# Mutating a nanobody against a fish cystatin domain

The surface this nanobody covers spans a helix, neighbouring strands and nearby loops of a cystatin domain-containing protein from Cyprinidae, the carp family. It mixes nonpolar side chains with polar and charged ones.

Target sequence: MSHWSPVKPVTSKVENICSEMKPQVQEKANAQFDVYVPIDFISTNEHGVNYTYVVKVDVGGDKCVHAKIFEAGGGKLILQDILYPKTTNENLVPF

Starting binder: EVQLVESGGGLVQTGDSLRLSCAASGSISDLDNTAWFRQAPGKQRELVARVFEDGSTSYADFAKVRFTISRDTAKQTVYLQMSSLRPEDTAVYYCAVYYSGRLYWGQGTQVTVSS

Co-folded model of the target and the binder:
């Protein structure tokens, strides 16, 4: 079930998911982000459950993080991986 | 050409209110996903408020009580109503619109709050 959505602007739900994971994103990036603004995302799921999101997050200075976040059916969130640094112009791709 | 135009900035006193406007022109045909940012001298740009496609909103902590973002789709305009302004609100305010897979930025409007 690895069919990924087109790129879409973040919704309030995806923004909240990405913001909840900010401490873990900073830990993986070995950085503190005073600017942390989710922009757009792609997602995939298993029959409407177990969503995986790849979210582009603006962190200032023309730099972004691409964060891969798993959401289990019960709402548990796990940061699976990040790509950092990325530029604002680099498109989201599955990883 | 210019695709987003901010207006409504100026010099005001502590405690005053201002309403900023962001209007689209050119190829941008909707403001469904719009945010206000601000940047004070020597600081990084920071998010103030955003409105999502479904009309829901999100605010930075400093803005939650004093600022309101709203969208008028008929006028293709997004507003930032700012109340109880303080000197630390002094900054250039920018709107940004996510449209067709890209972020577009206005040129900014200066807000200066004197004591």
């Amino acid at each position: 079930m690895s069919h990924w959505s087109p790129v879409k602007p973040v919704t309030s739900k995806v923004e909240n998911i990405c913001s909840e994971m900010k401490p873990q994103v900073q830990e993986k990036a070995n950085a503190q982000f005073d600017v942390y603004v989710p922009i757009d995302f792609i997602s995939t799921n298993e029959h409407g459950v177990n969503y995986t999101y790849v979210v582009k997050v603006d962190v200032g200075g023309d730099k972004c993080v691409h964060a891969k976040i798993f959401e289990a059916g019960g709402g548990k969130l796990i940061l699976q991986d990040i790509l950092y640094p990325k530029t604002t112009n680099e498109n989201l791709v599955p990883f | 050409e210019v695709q987003l135009v901010e207006s409504g900035g100026g010099l005001v006193q502590t405690g005053d209110s201002l309403r900023l406007s962001c209007a689209a022109s050119g190829s941008i045909s909707d403001l469904d996903n719009t945010a206000w940012f601000r940047q004070a001298p020597g600081k990084q740009r920071e998010l103030v408020a955003r409105v999502f496609e479904d009309g829901s909103t999100s605010y930075a902590d400093f803005a939650k009580v004093r600022f309101t973002i709203s969208r008028d789709t008929a006028k293709q305009t997004v507003y930032l109503q700012m109340s109880s302004l303080r000197p630390e609100d002094t900054a250039v305010y920018y709107c940004a619109v996510y449209y067709s897979g890209r972020l577009y930025w206005g040129q900014g409007t200066q807000v200066t709050v004197s004591s």

The structures and the effects of the mutations are all computed, not measured. In each trial, a script chooses mutations and applies them to the running best. Numbering is sequential along each chain and follows no antibody scheme.

## Trial 1: N33K, F52L, E53D

Given N to K at position 33, F to L at position 52 and E to D at position 53, predicted binding drops sharply.

In the starting binder, F52 in CDR2 rests against target V10, T11, S12 and E15, while N33 in CDR1 and E53 in CDR2 only graze the loop around target P9. The variant cannot be placed reliably. Losing the broad aromatic ring may be responsible, though the mutations cannot be separated. The start remains the running best.

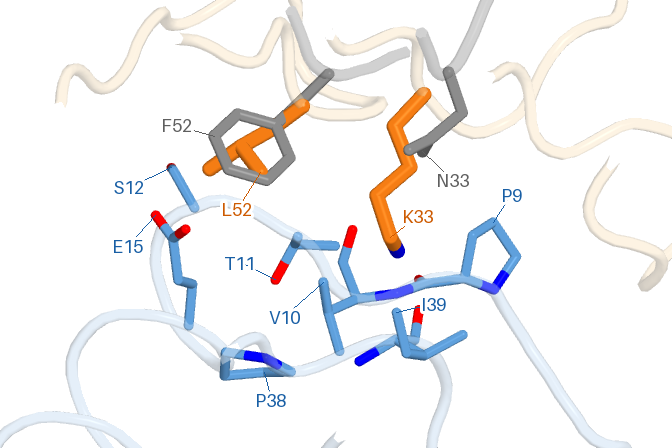
F52L and N33K, overlaid on the earlier pose near target P9, V10 and E15, with old side chains gray, new ones orange and target residues blue. Dashes in these pictures mark polar contacts in a single prediction; the discussion ignores those that don't recur across predictions.

## Trial 2: R50D, S58R, Y98W

The predicted effect of R to D at position 50, S to R at position 58 and Y to W at position 98 is to weaken binding greatly.

Binder R50 in CDR2 forms a salt bridge with target E15, to which binder S58 hydrogen-bonds. Y98 in CDR3 lies against target P9, I39 and D40. The variant has no dependable pose and is dropped. Aspartate might repel target E15, and tryptophan might not fit the tyrosine's space.

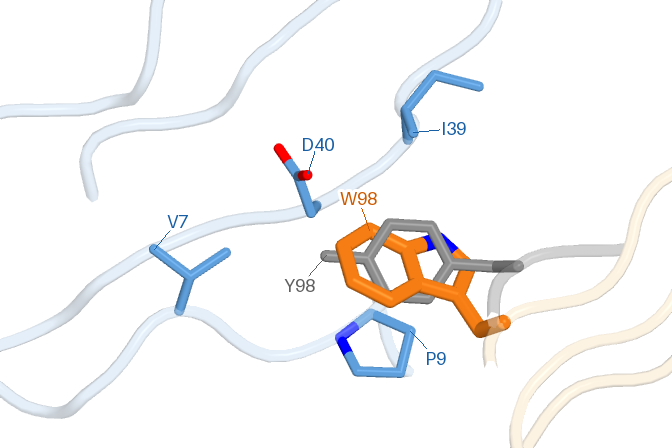
Y98W beside target P9, I39 and D40.

## Trial 3: E53W, S56D, S58R

Within CDR2, E to W at position 53, S to D at position 56 and S to R at position 58 favor predicted binding.

Binder W53 covers target P9 and T11, where glutamate hardly reached, and binder D56 settles against target S12. Binder R58 replaces serine's hydrogen bond to target E15 with a salt bridge. The pose shifts: framework Q44 gains hydrogen bonds to target K22 and the F33 backbone, while framework R45 loses its salt bridge to target D58.

More buried surface and a new charge pair plausibly explain the gain. R58 also appears in trial 2, so a combination's result need not describe each member. All three mutations carry forward.

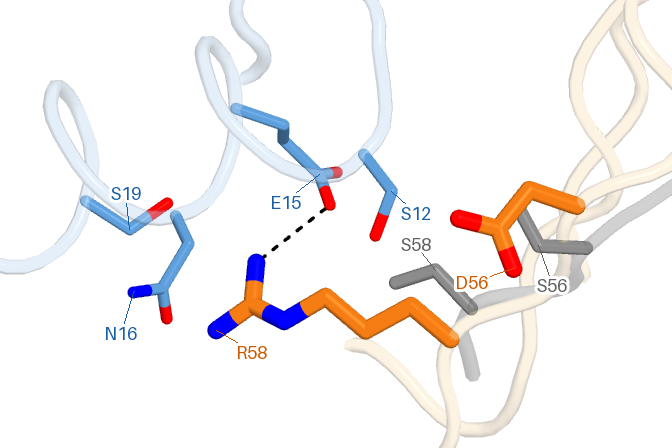
S58R and S56D beside target S12, E15 and N16.

## Trial 4: N33Y, Y98Q

With N to Y at position 33 and Y to Q at position 98, modelled binding falls steeply.

Binder Y98 offers both a ring for packing and a hydrogen bond to target D40. Glutamine can hydrogen-bond but lacks the ring, and tyrosine at binder position 33 might crowd the target loop. Both ideas are tentative, as no reliable pose emerges. Neither mutation is kept.

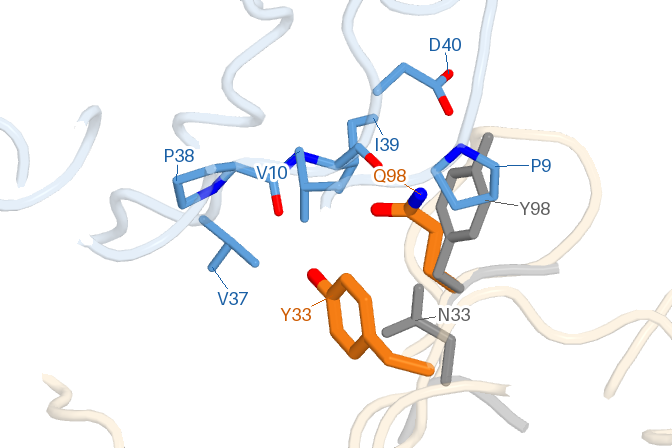
Y98Q and N33Y, overlaid on the earlier pose near target P9, I39 and D40.

## Trial 5: N33L, D56G, R58H

What N to L at position 33, D to G at position 56 and R to H at position 58 do to computed binding is weaken it severely.

Binder L33 only brushes the target, and G56 gives up the contact with target S12. Histidine, shorter than arginine and mostly neutral, loses the salt bridge to target E15, a likely cost. Framework Q44 and R45 also lose hydrogen bonds. The running best stands.

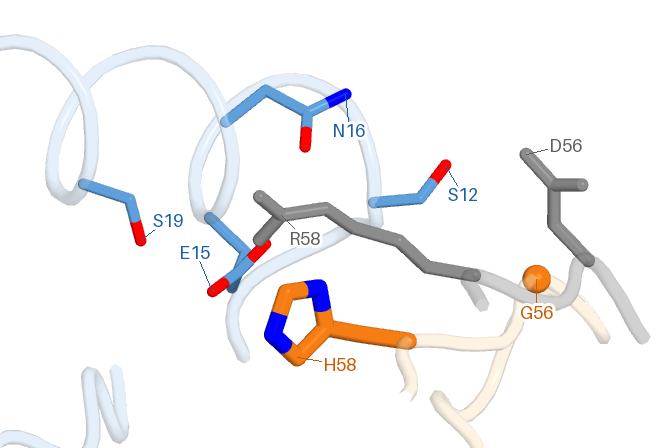
R58H and D56G beside target S12 and E15.

## Trial 6: G101L, R102I

In CDR3, G to L at position 101 and R to I at position 102 strongly disfavor predicted binding.

Binder G101 skims target I39, D40 and K56, and binder R102 skims target D62, T88 and N89. These mostly polar surroundings may suit aliphatic side chains poorly, but such light contacts explain little. The variant lacks a trustworthy pose and is discarded.

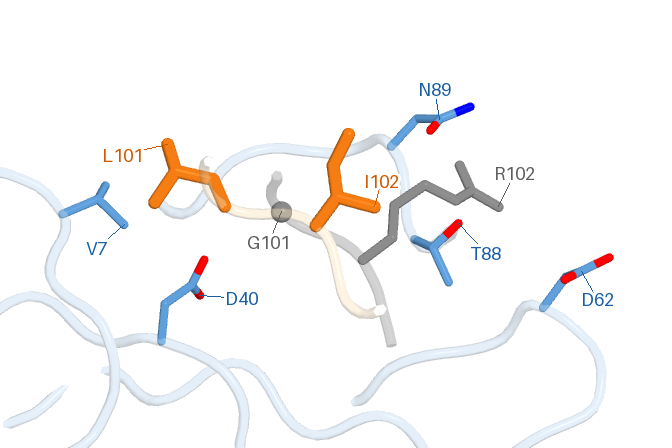
G101L and R102I near target D40, D62, T88 and N89.

## Trial 7: F52Y, R58F

Expected binding drops sharply given F to Y at position 52 and R to F at position 58.

Both original binder residues meet target E15. Phenylalanine cannot replace arginine's salt bridge, and tyrosine adds a hydroxyl to an already packed site. The lost charge is a reasonable suspect, although the variant's placement is uncertain. The running best is unchanged.

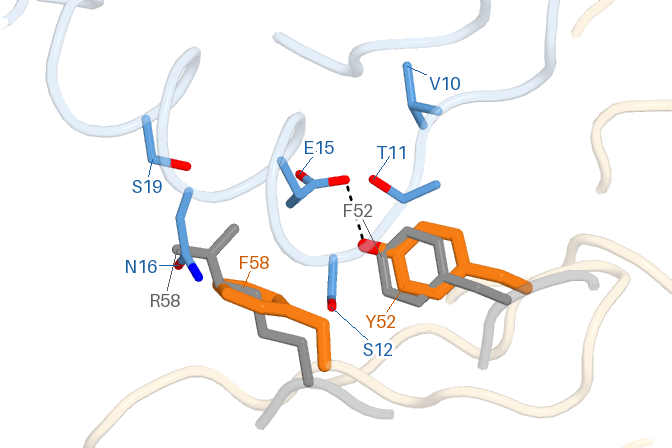
F52Y and R58F near target S12, E15 and N16.

## Trial 8: D56T, L103V

The computed effect of D to T at position 56 and L to V at position 103 is much weaker binding.

Binder T56 makes no lasting contact where aspartate met target S12. In CDR3, L103 spans target V37, I39 and D58, but the shorter valine no longer reaches V37. Either loss of packing could matter, and both mutations are dropped.

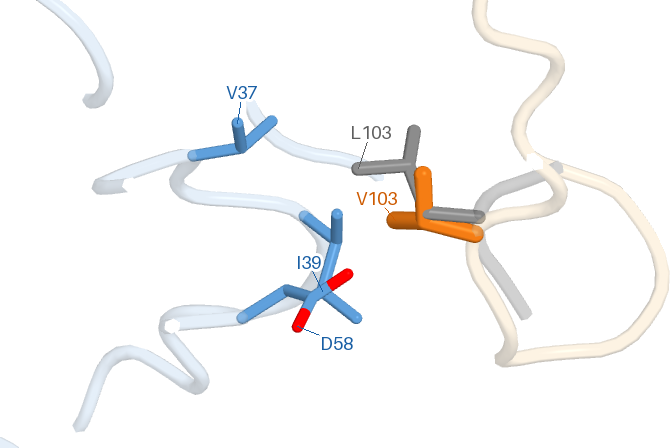
L103V beside target V37, I39 and D58.

## Trial 9: R50W, S100P

Together, R to W at position 50 and S to P at position 100 favor modelled binding.

Binder position 50 trades its salt bridge with target E15 and its hydrogen bond to the target P38 backbone for packing against target E15 and V37. Binder R58 still pairs with E15, which may make the trade affordable. Binder N33 and W53 gain hydrogen bonds to the target V10 backbone, and the binder G101 backbone bonds to target K56.

Neither residue at binder position 100 holds a target contact, so any effect of proline is probably indirect, perhaps a stiffer CDR3. Both mutations join the running best.

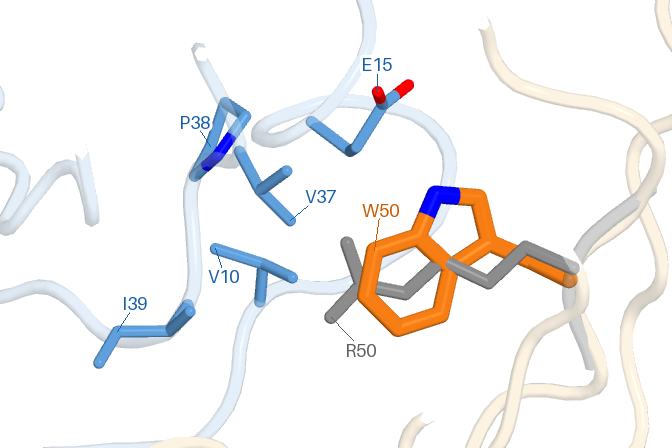
R50W beside target E15, V37 and P38.

## Trial 10: D30E, T34S, G101W

Given D to E at position 30, T to S at position 34 and G to W at position 101, predicted binding falls a long way.

The two CDR1 positions make no stable target contact before or after. Binder W101 keeps the backbone bond to target K56 and adds packing against target N91. Elsewhere, binder W53 loses its hydrogen bonds to the target P9 and V10 backbone, and framework W105 loses its bond to target D58. These losses may outweigh the new packing. The variant is set aside.

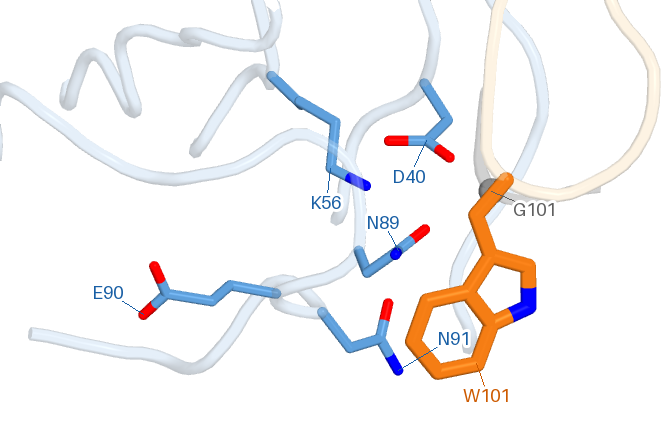
G101W near target D40, K56 and N91.

## Trial 11: F52Y, D56E, Y98T

What F to Y at position 52, D to E at position 56 and Y to T at position 98 do to predicted binding is weaken it.

Binder Y52 gains a hydrogen bond to target E15 but leaves target V10, and binder E56 rests against target S12. The small binder T98 retains only target I39, giving up P9 and D40. That loss plausibly dominates, and the running best stays.

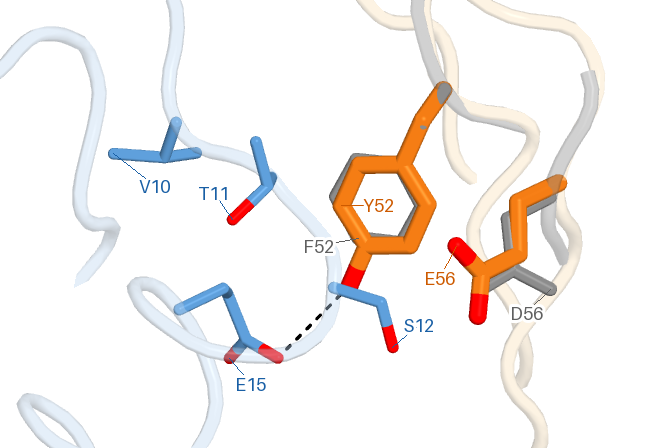
F52Y and D56E beside target V10, S12 and E15.

## Trial 12: W53E, R58S, L103F

Combining W to E at position 53, R to S at position 58 and L to F at position 103 heavily disfavors computed binding.

The two reversions remove the ring covering target P9 and T11 and the charge paired with target E15. Phenylalanine may also fit target V37 and I39 less well than leucine. No reliable pose is available to check this, and nothing carries forward.

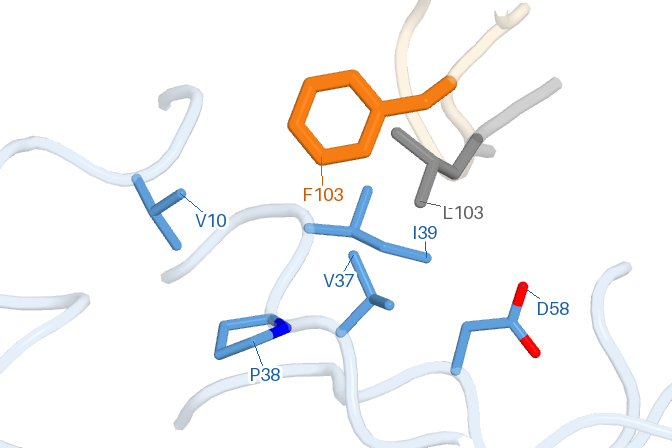
L103F near target V37, I39 and D58.

## Trial 13: D54S, R58W, G101L

Modelled binding drops steeply with D to S at position 54, R to W at position 58 and G to L at position 101.

Binder D54 in CDR2 has no persistent target contact, and binder G101 reaches target K56 through its backbone. The clearest chemical cost is again the salt bridge to target E15, an inference since the variant cannot be placed with confidence. The running best holds.

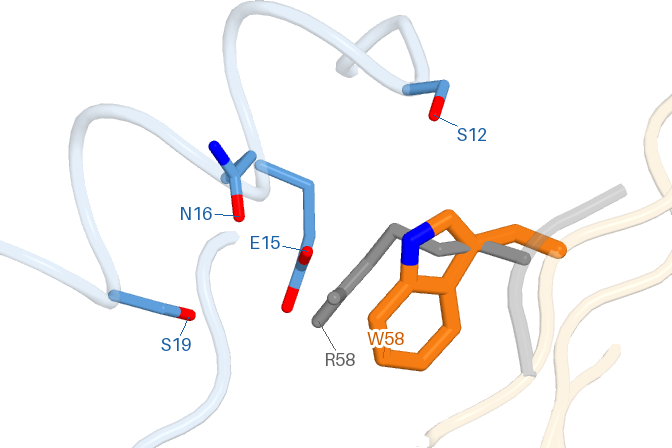
R58W, overlaid on the earlier pose near target S12, E15 and N16.

## Trial 14: D32Y, T34S, G101W

The predicted effect of D to Y at position 32, T to S at position 34 and G to W at position 101 is to strengthen binding.

In CDR1, Y32 lies against target P9, where aspartate had no stable contact, while S34 stays off the interface. Binder W101 meets target V7 and N91 and keeps the backbone bond to target K56. Binder R58 gains a hydrogen bond to the target S12 backbone.

Trial 10 shares two of these mutations, so the difference lies in adding Y32, retaining D30, or both. Aromatic rings pack well against proline, making Y32 an attractive explanation. Binder W53 loses its hydrogen bonds here too, so that loss alone is unlikely to explain trial 10. This variant becomes the running best.

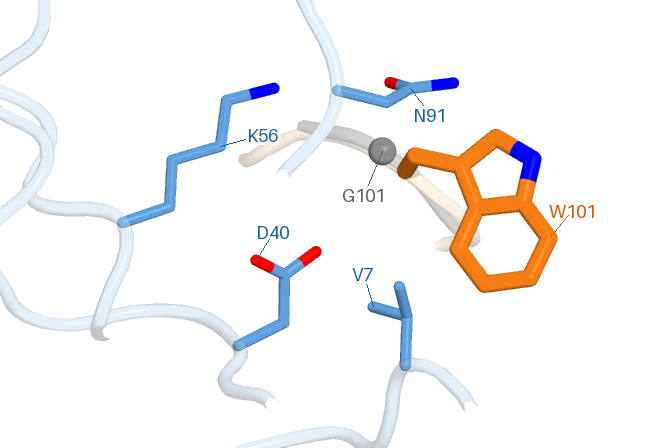
G101W beside target V7, K56 and N91.

## Trial 15: W50R, R58N, W101G

Together, W to R at position 50, R to N at position 58 and W to G at position 101 strongly disfavor expected binding.

Binder R50 takes over the salt bridge to target E15, and binder N58 hydrogen-bonds to target E15 and N16. However, the tryptophans' packing against target V37, V7 and N91 disappears, along with hydrogen bonds from framework Q44 and R45. A salt bridge to E15 apparently cannot make up for this. The mutations are dropped.

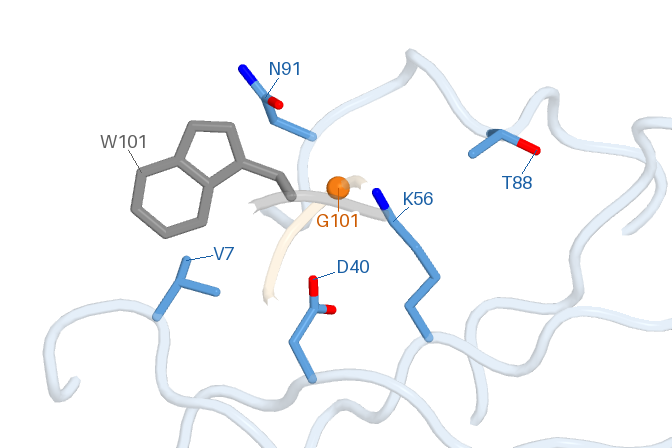
W101G near target V7, D40, K56 and N91.

## Trial 16: D56S, W101R, L103F

Given D to S at position 56, W to R at position 101 and L to F at position 103, computed binding falls sharply.

Binder S56 gains a hydrogen bond to the target S12 backbone. Binder R101 bonds to target N91 but loses target V7 and K56. Binder F103 keeps target I39, yet both it and framework F37 lose contact with target V37. The new polar contacts seem a poor exchange for nonpolar packing, and the running best stays.

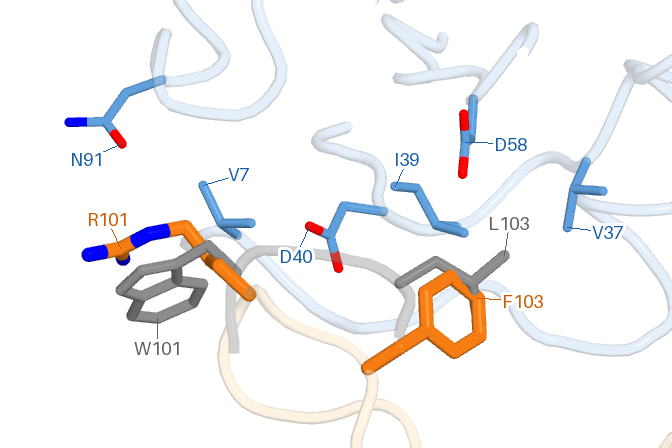
W101R and L103F near target V7, V37, I39 and N91.

## What this target wants from a binder

The best design comes from trial 14, includes the mutations of trials 3 and 9, and is predicted to bind far better than the start.

Final binder: EVQLVESGGGLVQTGDSLRLSCAASGSISDLYNSAWFRQAPGKQRELVAWVFWDGDTRYADFAKVRFTISRDTAKQTVYLQMSSLRPEDTAVYYCAVYYPWRLYWGQGTQVTVSS

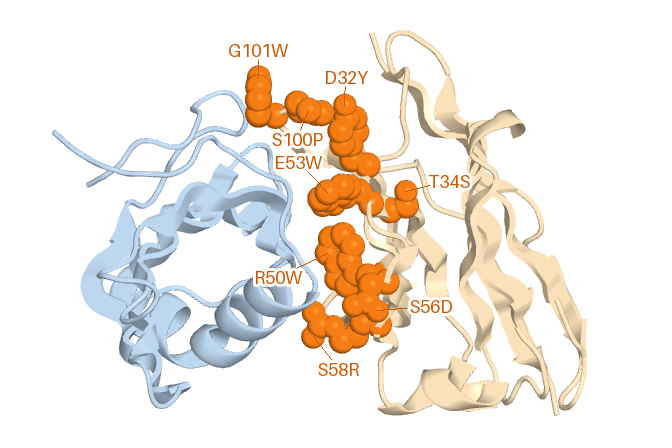
The whole final complex, with the target pale blue, the binder pale orange and side chains that differ from the start as orange spheres.

At the target helix, the predictions favor arginine at binder position 58 to pair with target E15, with binder W50 and F52 packed against that same glutamate. Around target P9, they favor aromatic rings at binder positions 32, 53 and 98, with Y98 also hydrogen-bonding to target D40.

Along the strands, they favor leucine at binder position 103 across target V37 and I39, supported on V37 by framework F37 and W105. Framework Q44 and R45 add hydrogen bonds around target K22, F33 and D34. Tryptophan at binder position 101 can reach target V7 and N91, though its only favorable result comes alongside Y32.

The predictions disfavor combinations that remove the charge of binder R58, replace its F52 or Y98, resize L103, or alter N33 or D56. Every trial changes several residues, so these preferences are inferred from combinations and may depend on the neighbouring side chains.